The target is the PH domain of human dynamin-2.

Target sequence: LVIRRGWLTINNISLMKGGSKEYWFVLTAESLSWYKDEEEKEKKYMLPLDNLKIRDVEKGFMSNKHVFAIFNTEQRNVYKDLRQIELACDSQEDVDSWKASFLRAGV

Starting binder sequence: PPVADMSPEQKRRRKEMLMRLIIFLMRQIDIVERIEERRGSSPEIRATLSRLMQMNDDAAQAVMAVPRQ

Folding the sequences together gives this model.
């Protein structure tokens, strides 16, 4: 069953260009999926939670972004050619709330 | 062999192979999406993306079917 749904921004969408894009995320006890929007009709990816952990992302002193990252504990890519998925929220409260949700999923 | 009969090492190896496949498929989807951005969409491009996304879903389901040890 779904633990949490919500908008999150992937902060490092492309290794070569950088950039960011907002997706509709769905977290269950077994996977993290993300969709074009909340209608959940166009799934982009499904990522099993196996061997994933959360870590904080260091931001510049002047940054207003609130970011955390998901990475693979066996030092392999987790998203295309990236070693981590950087997820951005509007507030630290949202970061903390998402982290709690991932903990409930066993991450 | 059925997942229930696999040793802990066989389960780990299967999960490793499937996780690598998932990441490979994500990369292939990204490549095709970049082609779509440059050339515009087509029924062939959409069909390819749909197939790759289904393969990604199937691989993820297969990982989740392997019990944790």
């Amino acid at each position: 069953l779904v633990i949490r749904r919500g908008w999150l921004t992937i902060n490092n969408i492309s290794l070569m260009k950088g950039g960011s894009k907002e997706y509709w995320f769905v977290l269950t006890a077994e996977s993290l999926s993300w969709y074009k929007d909340e209608e959940e009709k166009e799934k982009k990816y499904m990522l099993p939670l196996d061997n994933l952990k959360i870590r904080d992302v260091e931001k510049g002193f002047m940054s207003n972004k609130h970011v955390f990252a998901i990475f693979n504990t066996e030092q392999r890519n987790v998203y295309k050619d990236l070693r981590q998925i950087e997820l951005a929220c509007d507030s630290q409260e949202d970061v903390d709330s998402w982290k709690a949700s991932f903990l409930r999923a066993g991450v | 062999p059925p997942v229930a009969d696999m040793s802990p090492e066989q389960k780990r190896r299967r999960k490793e192979m499937l996780m690598r496949l998932i990441i490979f498929l994500m990369r292939q989807i990204d490549i095709v999406e970049r082609i779509e951005e440059r050339r515009g969409s087509s029924p062939e491009i959409r069909a390819t993306l749909s197939r790759l996304m289904q393969m990604n879903d199937d691989a993820a389901q297969a990982v989740m079917a392997v019990p944790r040890q």

All structures and binding effects here are model predictions, so experiments might show something different.

Q: Suppose Met19Ile is introduced into the starting binder, our first template. What happens to its binding?

A: It is predicted to weaken. In the binder's first helix, Met19 rests against target Pro48, and with isoleucine there the binder has no reliable placement. A shorter, branched side chain may reach the proline less easily. Met19 stays.

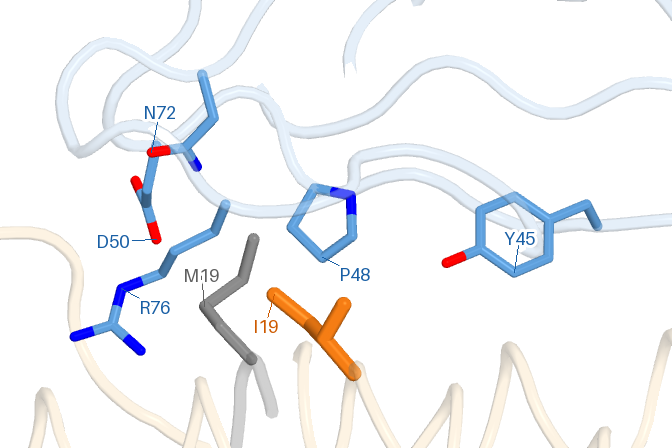
Met19Ile near target Pro48 and Asp50, with the old side chain gray, the new one orange and target residues blue. The close-ups each come from a single predicted structure, whose polar contacts are dashed; the discussion ignores those that don't recur across predictions.

Q: How would you characterise the binding outcome of Ile23Asn?

A: Predicted binding is about unchanged. First-helix Ile23 lies against target loop residues Asn77 and Val78. Asparagine gives up Val78 but still touches Asn77 and hydrogen-bonds to its backbone. Elsewhere, binder Arg12 gains a salt bridge to target Glu74 and binder Met19 reaches target Arg76, while binder Arg27 stops packing against target Asp81. The exchanges seem to cancel, and the template keeps Ile23.

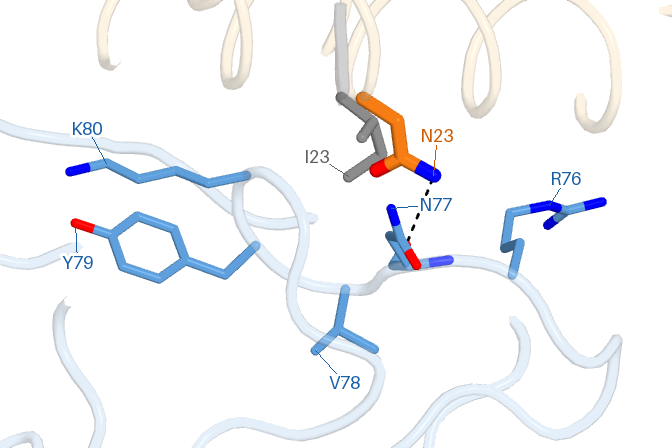
Ile23Asn beside target Asn77 and Val78.

Q: Would Met26Arg bind the target any differently from the template?

A: Yes, more weakly, by prediction. Met26, on the first helix, nestles against target Tyr45, Tyr79 and Lys80, whereas the mutant yields no trustworthy complex. Arginine probably suffers from bringing a positive charge into a partly buried spot beside a lysine.

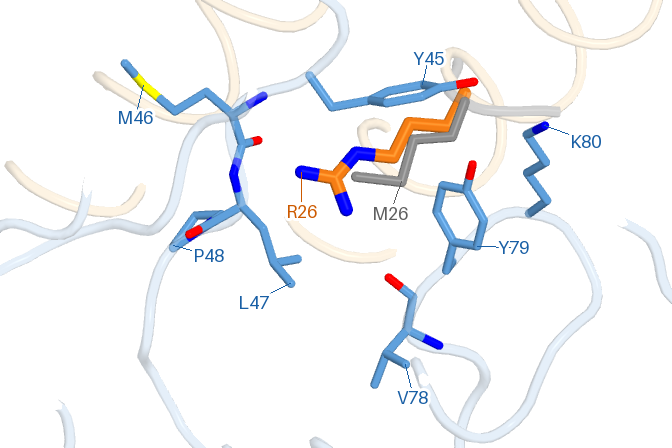
Met26Arg laid onto the template's pose, with target Tyr45, Tyr79 and Lys80.

Q: After Asp30Glu, does the binder hold the target more or less avidly?

A: Less avidly, the prediction suggests. First-helix Asp30 touches target Lys80 and forms a salt bridge with it. Glutamate preserves the charge, yet the mutant's position on the target is uncertain. Its extra length may spoil the spacing of the pair.

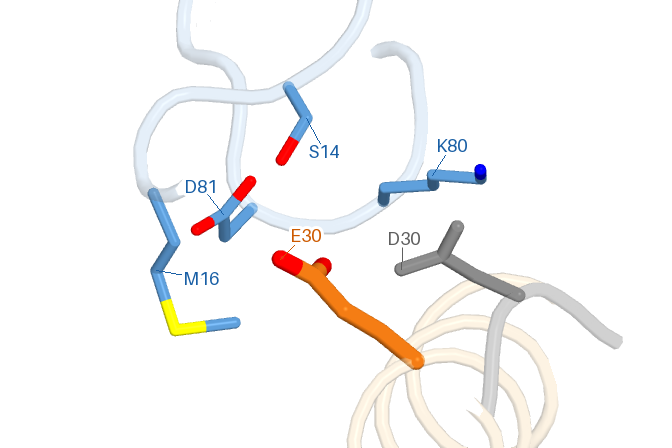
Asp30Glu with target Lys80 and Asp81.

Q: What would you expect Gln61Arg to do to the strength of binding, if anything?

A: It is expected to strengthen it. On the second helix, Gln61 only grazes target Met46, while arginine packs against it. That contact apparently outweighs the cost of approaching the target's positively charged Lys43. This mutant becomes the template.

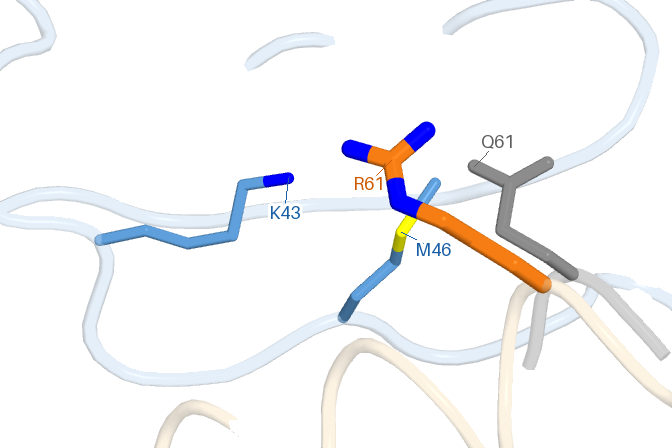
Gln61Arg with target Lys43 and Met46.

Q: Would you keep the Lys15Arg mutant or drop it?

A: Drop it; predicted binding suffers badly. First-helix Lys15 makes a salt bridge with target Asp50, and no dependable arrangement emerges with arginine. The charge is the same, so arginine's broad, flat tip may be at fault, though the contacts do not explain so large a loss.

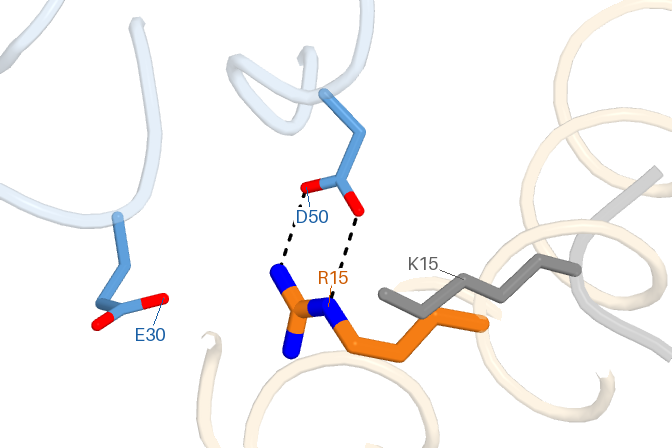
Lys15Arg near target Glu30 and Asp50.

Q: Suppose the binder receives Glu33Ile. What happens to its binding?

A: It is predicted to weaken sharply. First-helix Glu33 forms a salt bridge with Lys44 on a target strand, and the mutant cannot be placed with confidence. Isoleucine has no charge to offer the lysine, which plausibly accounts for the decline.

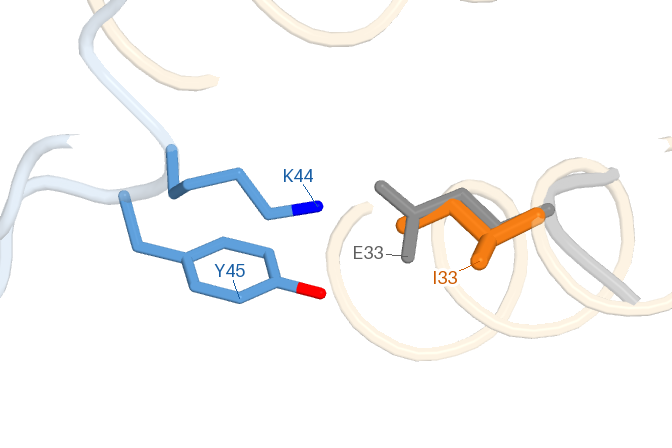
Glu33Ile laid onto the template's pose, beside target Lys44 and Tyr45.

Q: How would you describe the binding outcome of Ala60Ile?

A: Severely impaired binding, as modelled. Second-helix Ala60 fits its methyl group against target Met46 and Pro48. Isoleucine leaves the complex unresolved, probably because its bulk holds the helix away from this strand. Even a hydrophobic patch can have little room to spare.

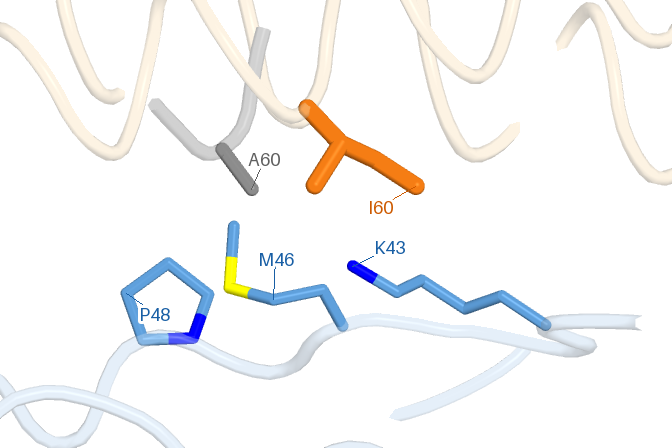
Ala60Ile with target Met46 and Pro48.

Q: Would Asp30His leave the binder gripping the target any differently from the template?

A: Yes, far more weakly, according to the prediction. The mutation removes the carboxylate that pairs with target Lys80, and no convincing bound structure results. Histidine is bulkier and mostly neutral. Together with Asp30Glu, this suggests that both negative charge and short reach matter here.

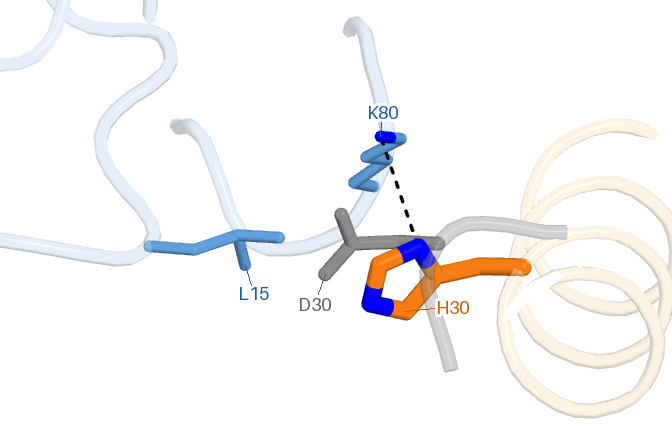
Asp30His near target Leu15 and Lys80.

Q: After Ile23Met, is binding more or less avid?

A: Less avid, in the modelled complex. In this template, Ile23 touches target Asn77, Val78 and Lys80, but methionine retains only Asn77. Binder Met64 also slips off target Met46. The longer side chain may fit this loop less neatly, and it lacks the backbone hydrogen bond that asparagine offers in return.

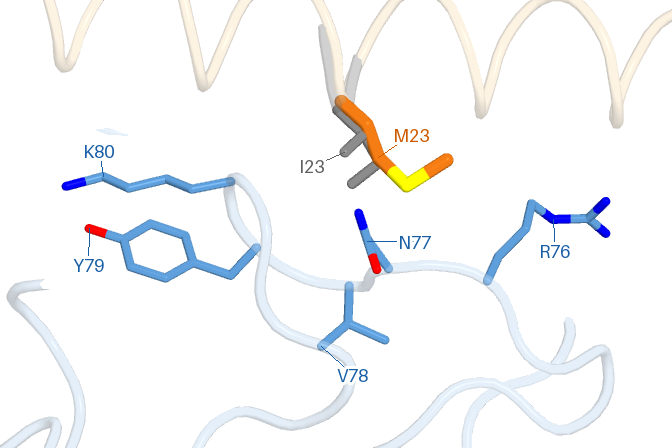
Ile23Met beside target Asn77, Val78 and Lys80.

Q: What, if anything, do you expect Ile29Phe to do to binding strength?

A: It is predicted to reduce it. First-helix Ile29 sits against target Tyr45, which the larger phenylalanine merely brushes. Binder Asn56 loses its hydrogen bond to the backbone of target Met46, binder Arg27 stops packing against target Asp81, and binder Arg20 nears the like-charged target Arg76. In exchange, binder Lys15 packs against target Asp50 and binder Arg68 hydrogen-bonds to the backbone of target Ala29. The ring seems to nudge the binder into a poorer fit overall.

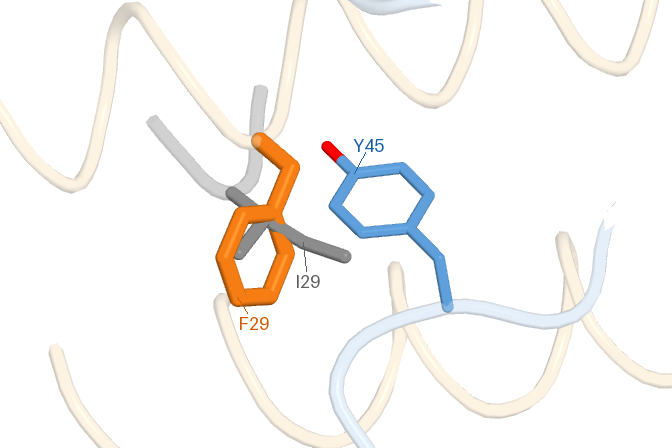
Ile29Phe with target Tyr45.

Q: Would you keep or drop Asp57Glu?

A: Keep it; computed binding improves. Second-helix Asp57 forms a salt bridge with target Lys43. Glutamate preserves that bridge and also packs against target Lys43 and Met46, so the extra methylene appears to supply useful reach. Glu57 joins Arg61 in the template.

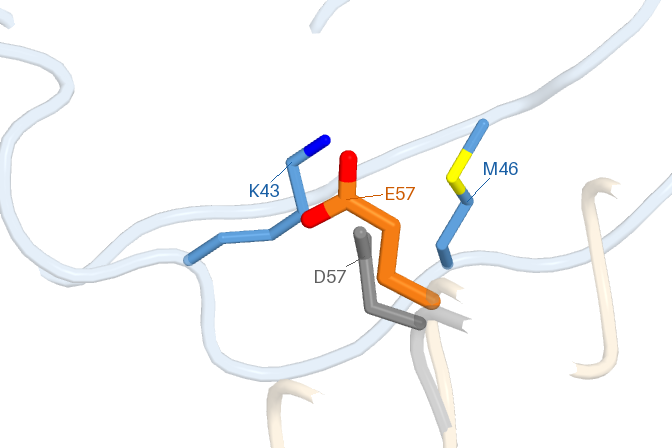
Asp57Glu with target Lys43 and Met46.

Q: Suppose we introduce Ile23Tyr. What becomes of binding?

A: It is expected to weaken greatly. Tyrosine keeps target Asn77 and reaches target Leu47, but forfeits isoleucine's contacts with target Val78 and Lys80. Binder Met26 meanwhile shifts from target Leu47 to target Trp34. The ring is probably too large for this spot and displaces its neighbour.

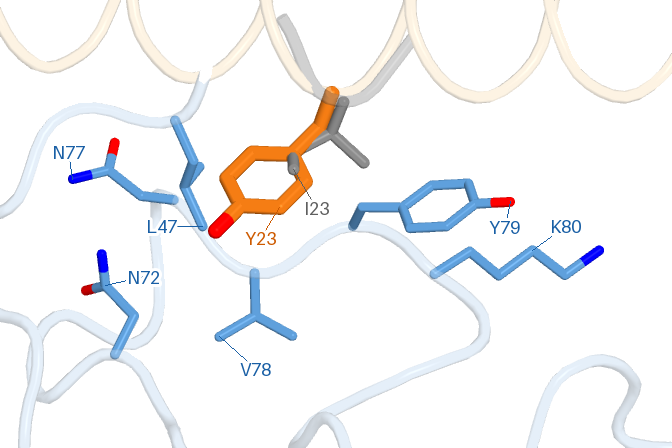
Ile23Tyr among target Leu47, Asn77, Val78 and Lys80.

Q: How would you characterise binding after Met26Tyr?

A: Heavily impaired, by prediction. Binder Met26 now lies among target Tyr45, Leu47 and Tyr79, and the mutant finds no credible placement. Like Met26Arg, this suggests a niche that suits a slim, nonpolar chain better than a larger, more polar one.

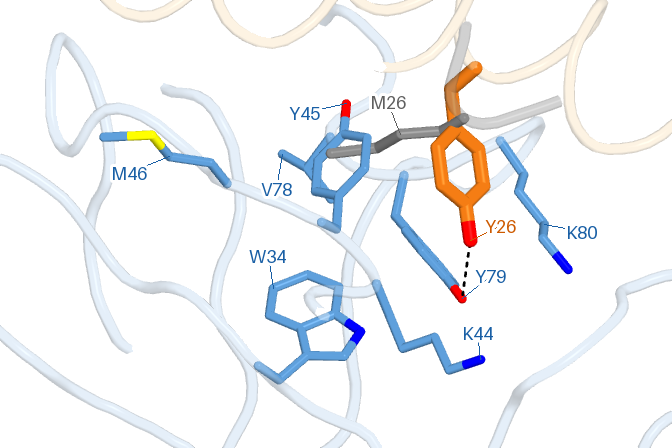
Met26Tyr near target Trp34, Tyr45 and Tyr79.

Q: Does Met64Ile bind any differently from the template?

A: Yes, more strongly, as computed. Second-helix Met64 touches target Glu30, Ser31 and Met46, whereas isoleucine touches only Glu30. Binder Glu33 is also no longer close to target Glu42, which may ease repulsion, but the local contacts do not explain the gain. Ile64 enters the template.

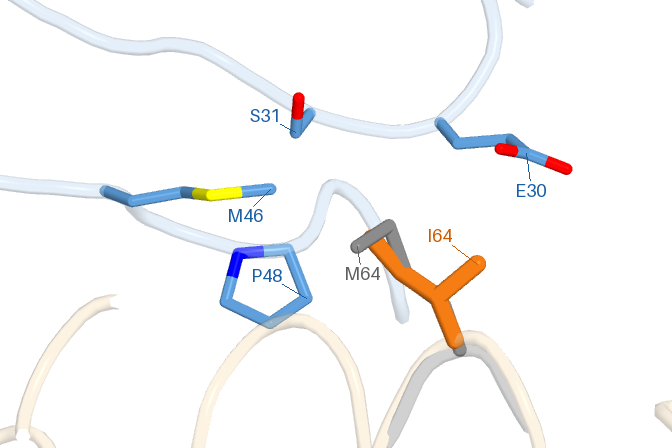
Met64Ile with target Glu30, Ser31 and Met46.

Q: With Ala60Arg, does the binder hold on more or less avidly?

A: Much less avidly, the prediction indicates. A long, charged side chain replaces the methyl facing target Met46 and Pro48, and the binding geometry becomes uncertain. Since isoleucine also fares badly here, size is the likeliest shared cause.

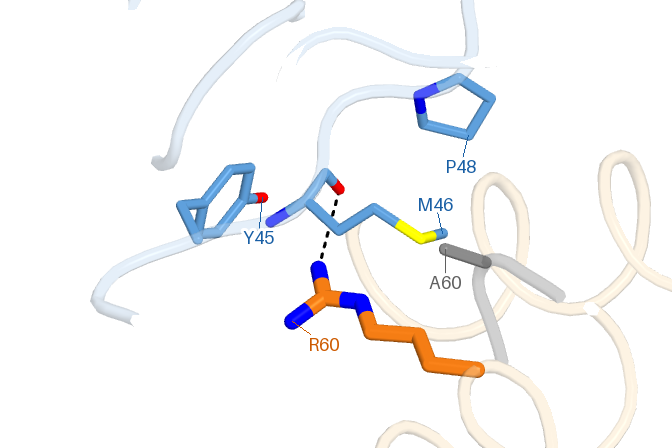
Ala60Arg near target Tyr45, Met46 and Pro48.

Q: What effect, if any, would you expect Arg61Glu to have on binding strength?

A: A steep drop is predicted. Binder Arg61 leans on target Met46 close to target Lys43, so an acid might seem attractive, yet it gives no reliable complex. Packing by the long arginine may matter more than the nearby lysine, and glutamate might also repel the binder's own Glu57, one turn away.

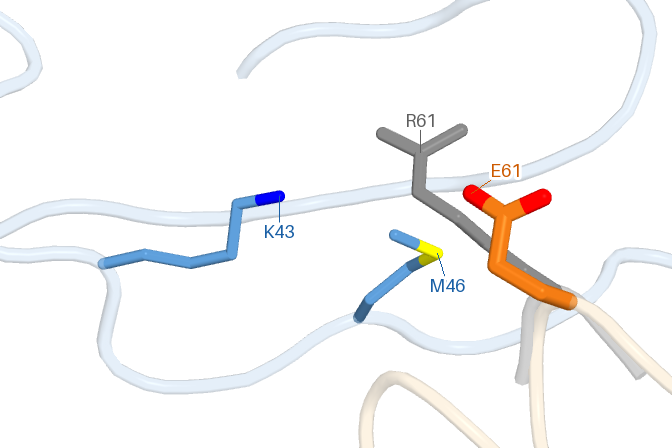
Arg61Glu with target Lys43 and Met46.

Q: Is Asn56Phe a mutation to keep or to drop?

A: Drop it; modelled binding suffers greatly. Second-helix Asn56 hydrogen-bonds to the backbone of target Met46, and the mutant has no well-defined place on the target. Phenylalanine's side chain cannot make that bond and probably crowds the strand too.

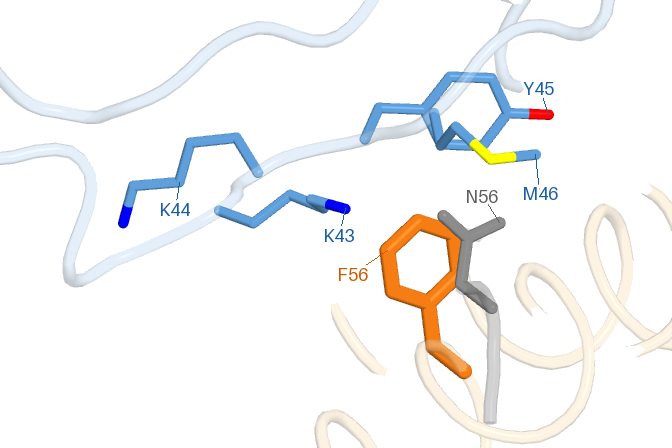
Asn56Phe beside target Lys44, Tyr45 and Met46.

The best design in the series carries Asp57Glu, Gln61Arg and Met64Ile, all on the second helix, and is predicted to bind far better than the starting binder.

Its sequence: PPVADMSPEQKRRRKEMLMRLIIFLMRQIDIVERIEERRGSSPEIRATLSRLMQMNEDAARAVIAVPRQ

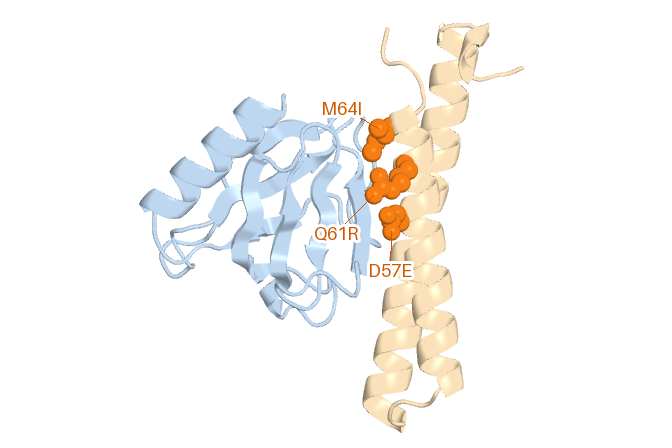
The final complex, with the target pale blue, the binder pale orange and the side chains that differ from the start as orange spheres.

Against this target, the predictions favour a closely fitted hydrophobic centre over the strand from Tyr45 to Pro48. The binder's first helix supplies flexible methionines at positions 19 and 26, along with Ile22 and Ile29. Binder position 23 faces the target's Asn77 loop and prefers a compact residue, either isoleucine or asparagine. On the second helix, the preferences are a tiny Ala60, an Asn56 that can bond to the target backbone, long Glu57 and Arg61 side chains that reach target Met46, and isoleucine over methionine at position 64.

Around that centre, the predictions favour salt bridges from binder Lys15, Asp30, Glu33 and Glu57 to target Asp50, Lys80, Lys44 and Lys43, respectively. They argue against aromatic rings at binder positions 23, 26, 29 and 56, bulk at 60, glutamate at 61, and loss of the acids at 30 and 33. Even swaps that preserve charge need care: lysine is preferred to arginine at binder position 15, and glutamate is favoured at 57 while the shorter aspartate is favoured at 30.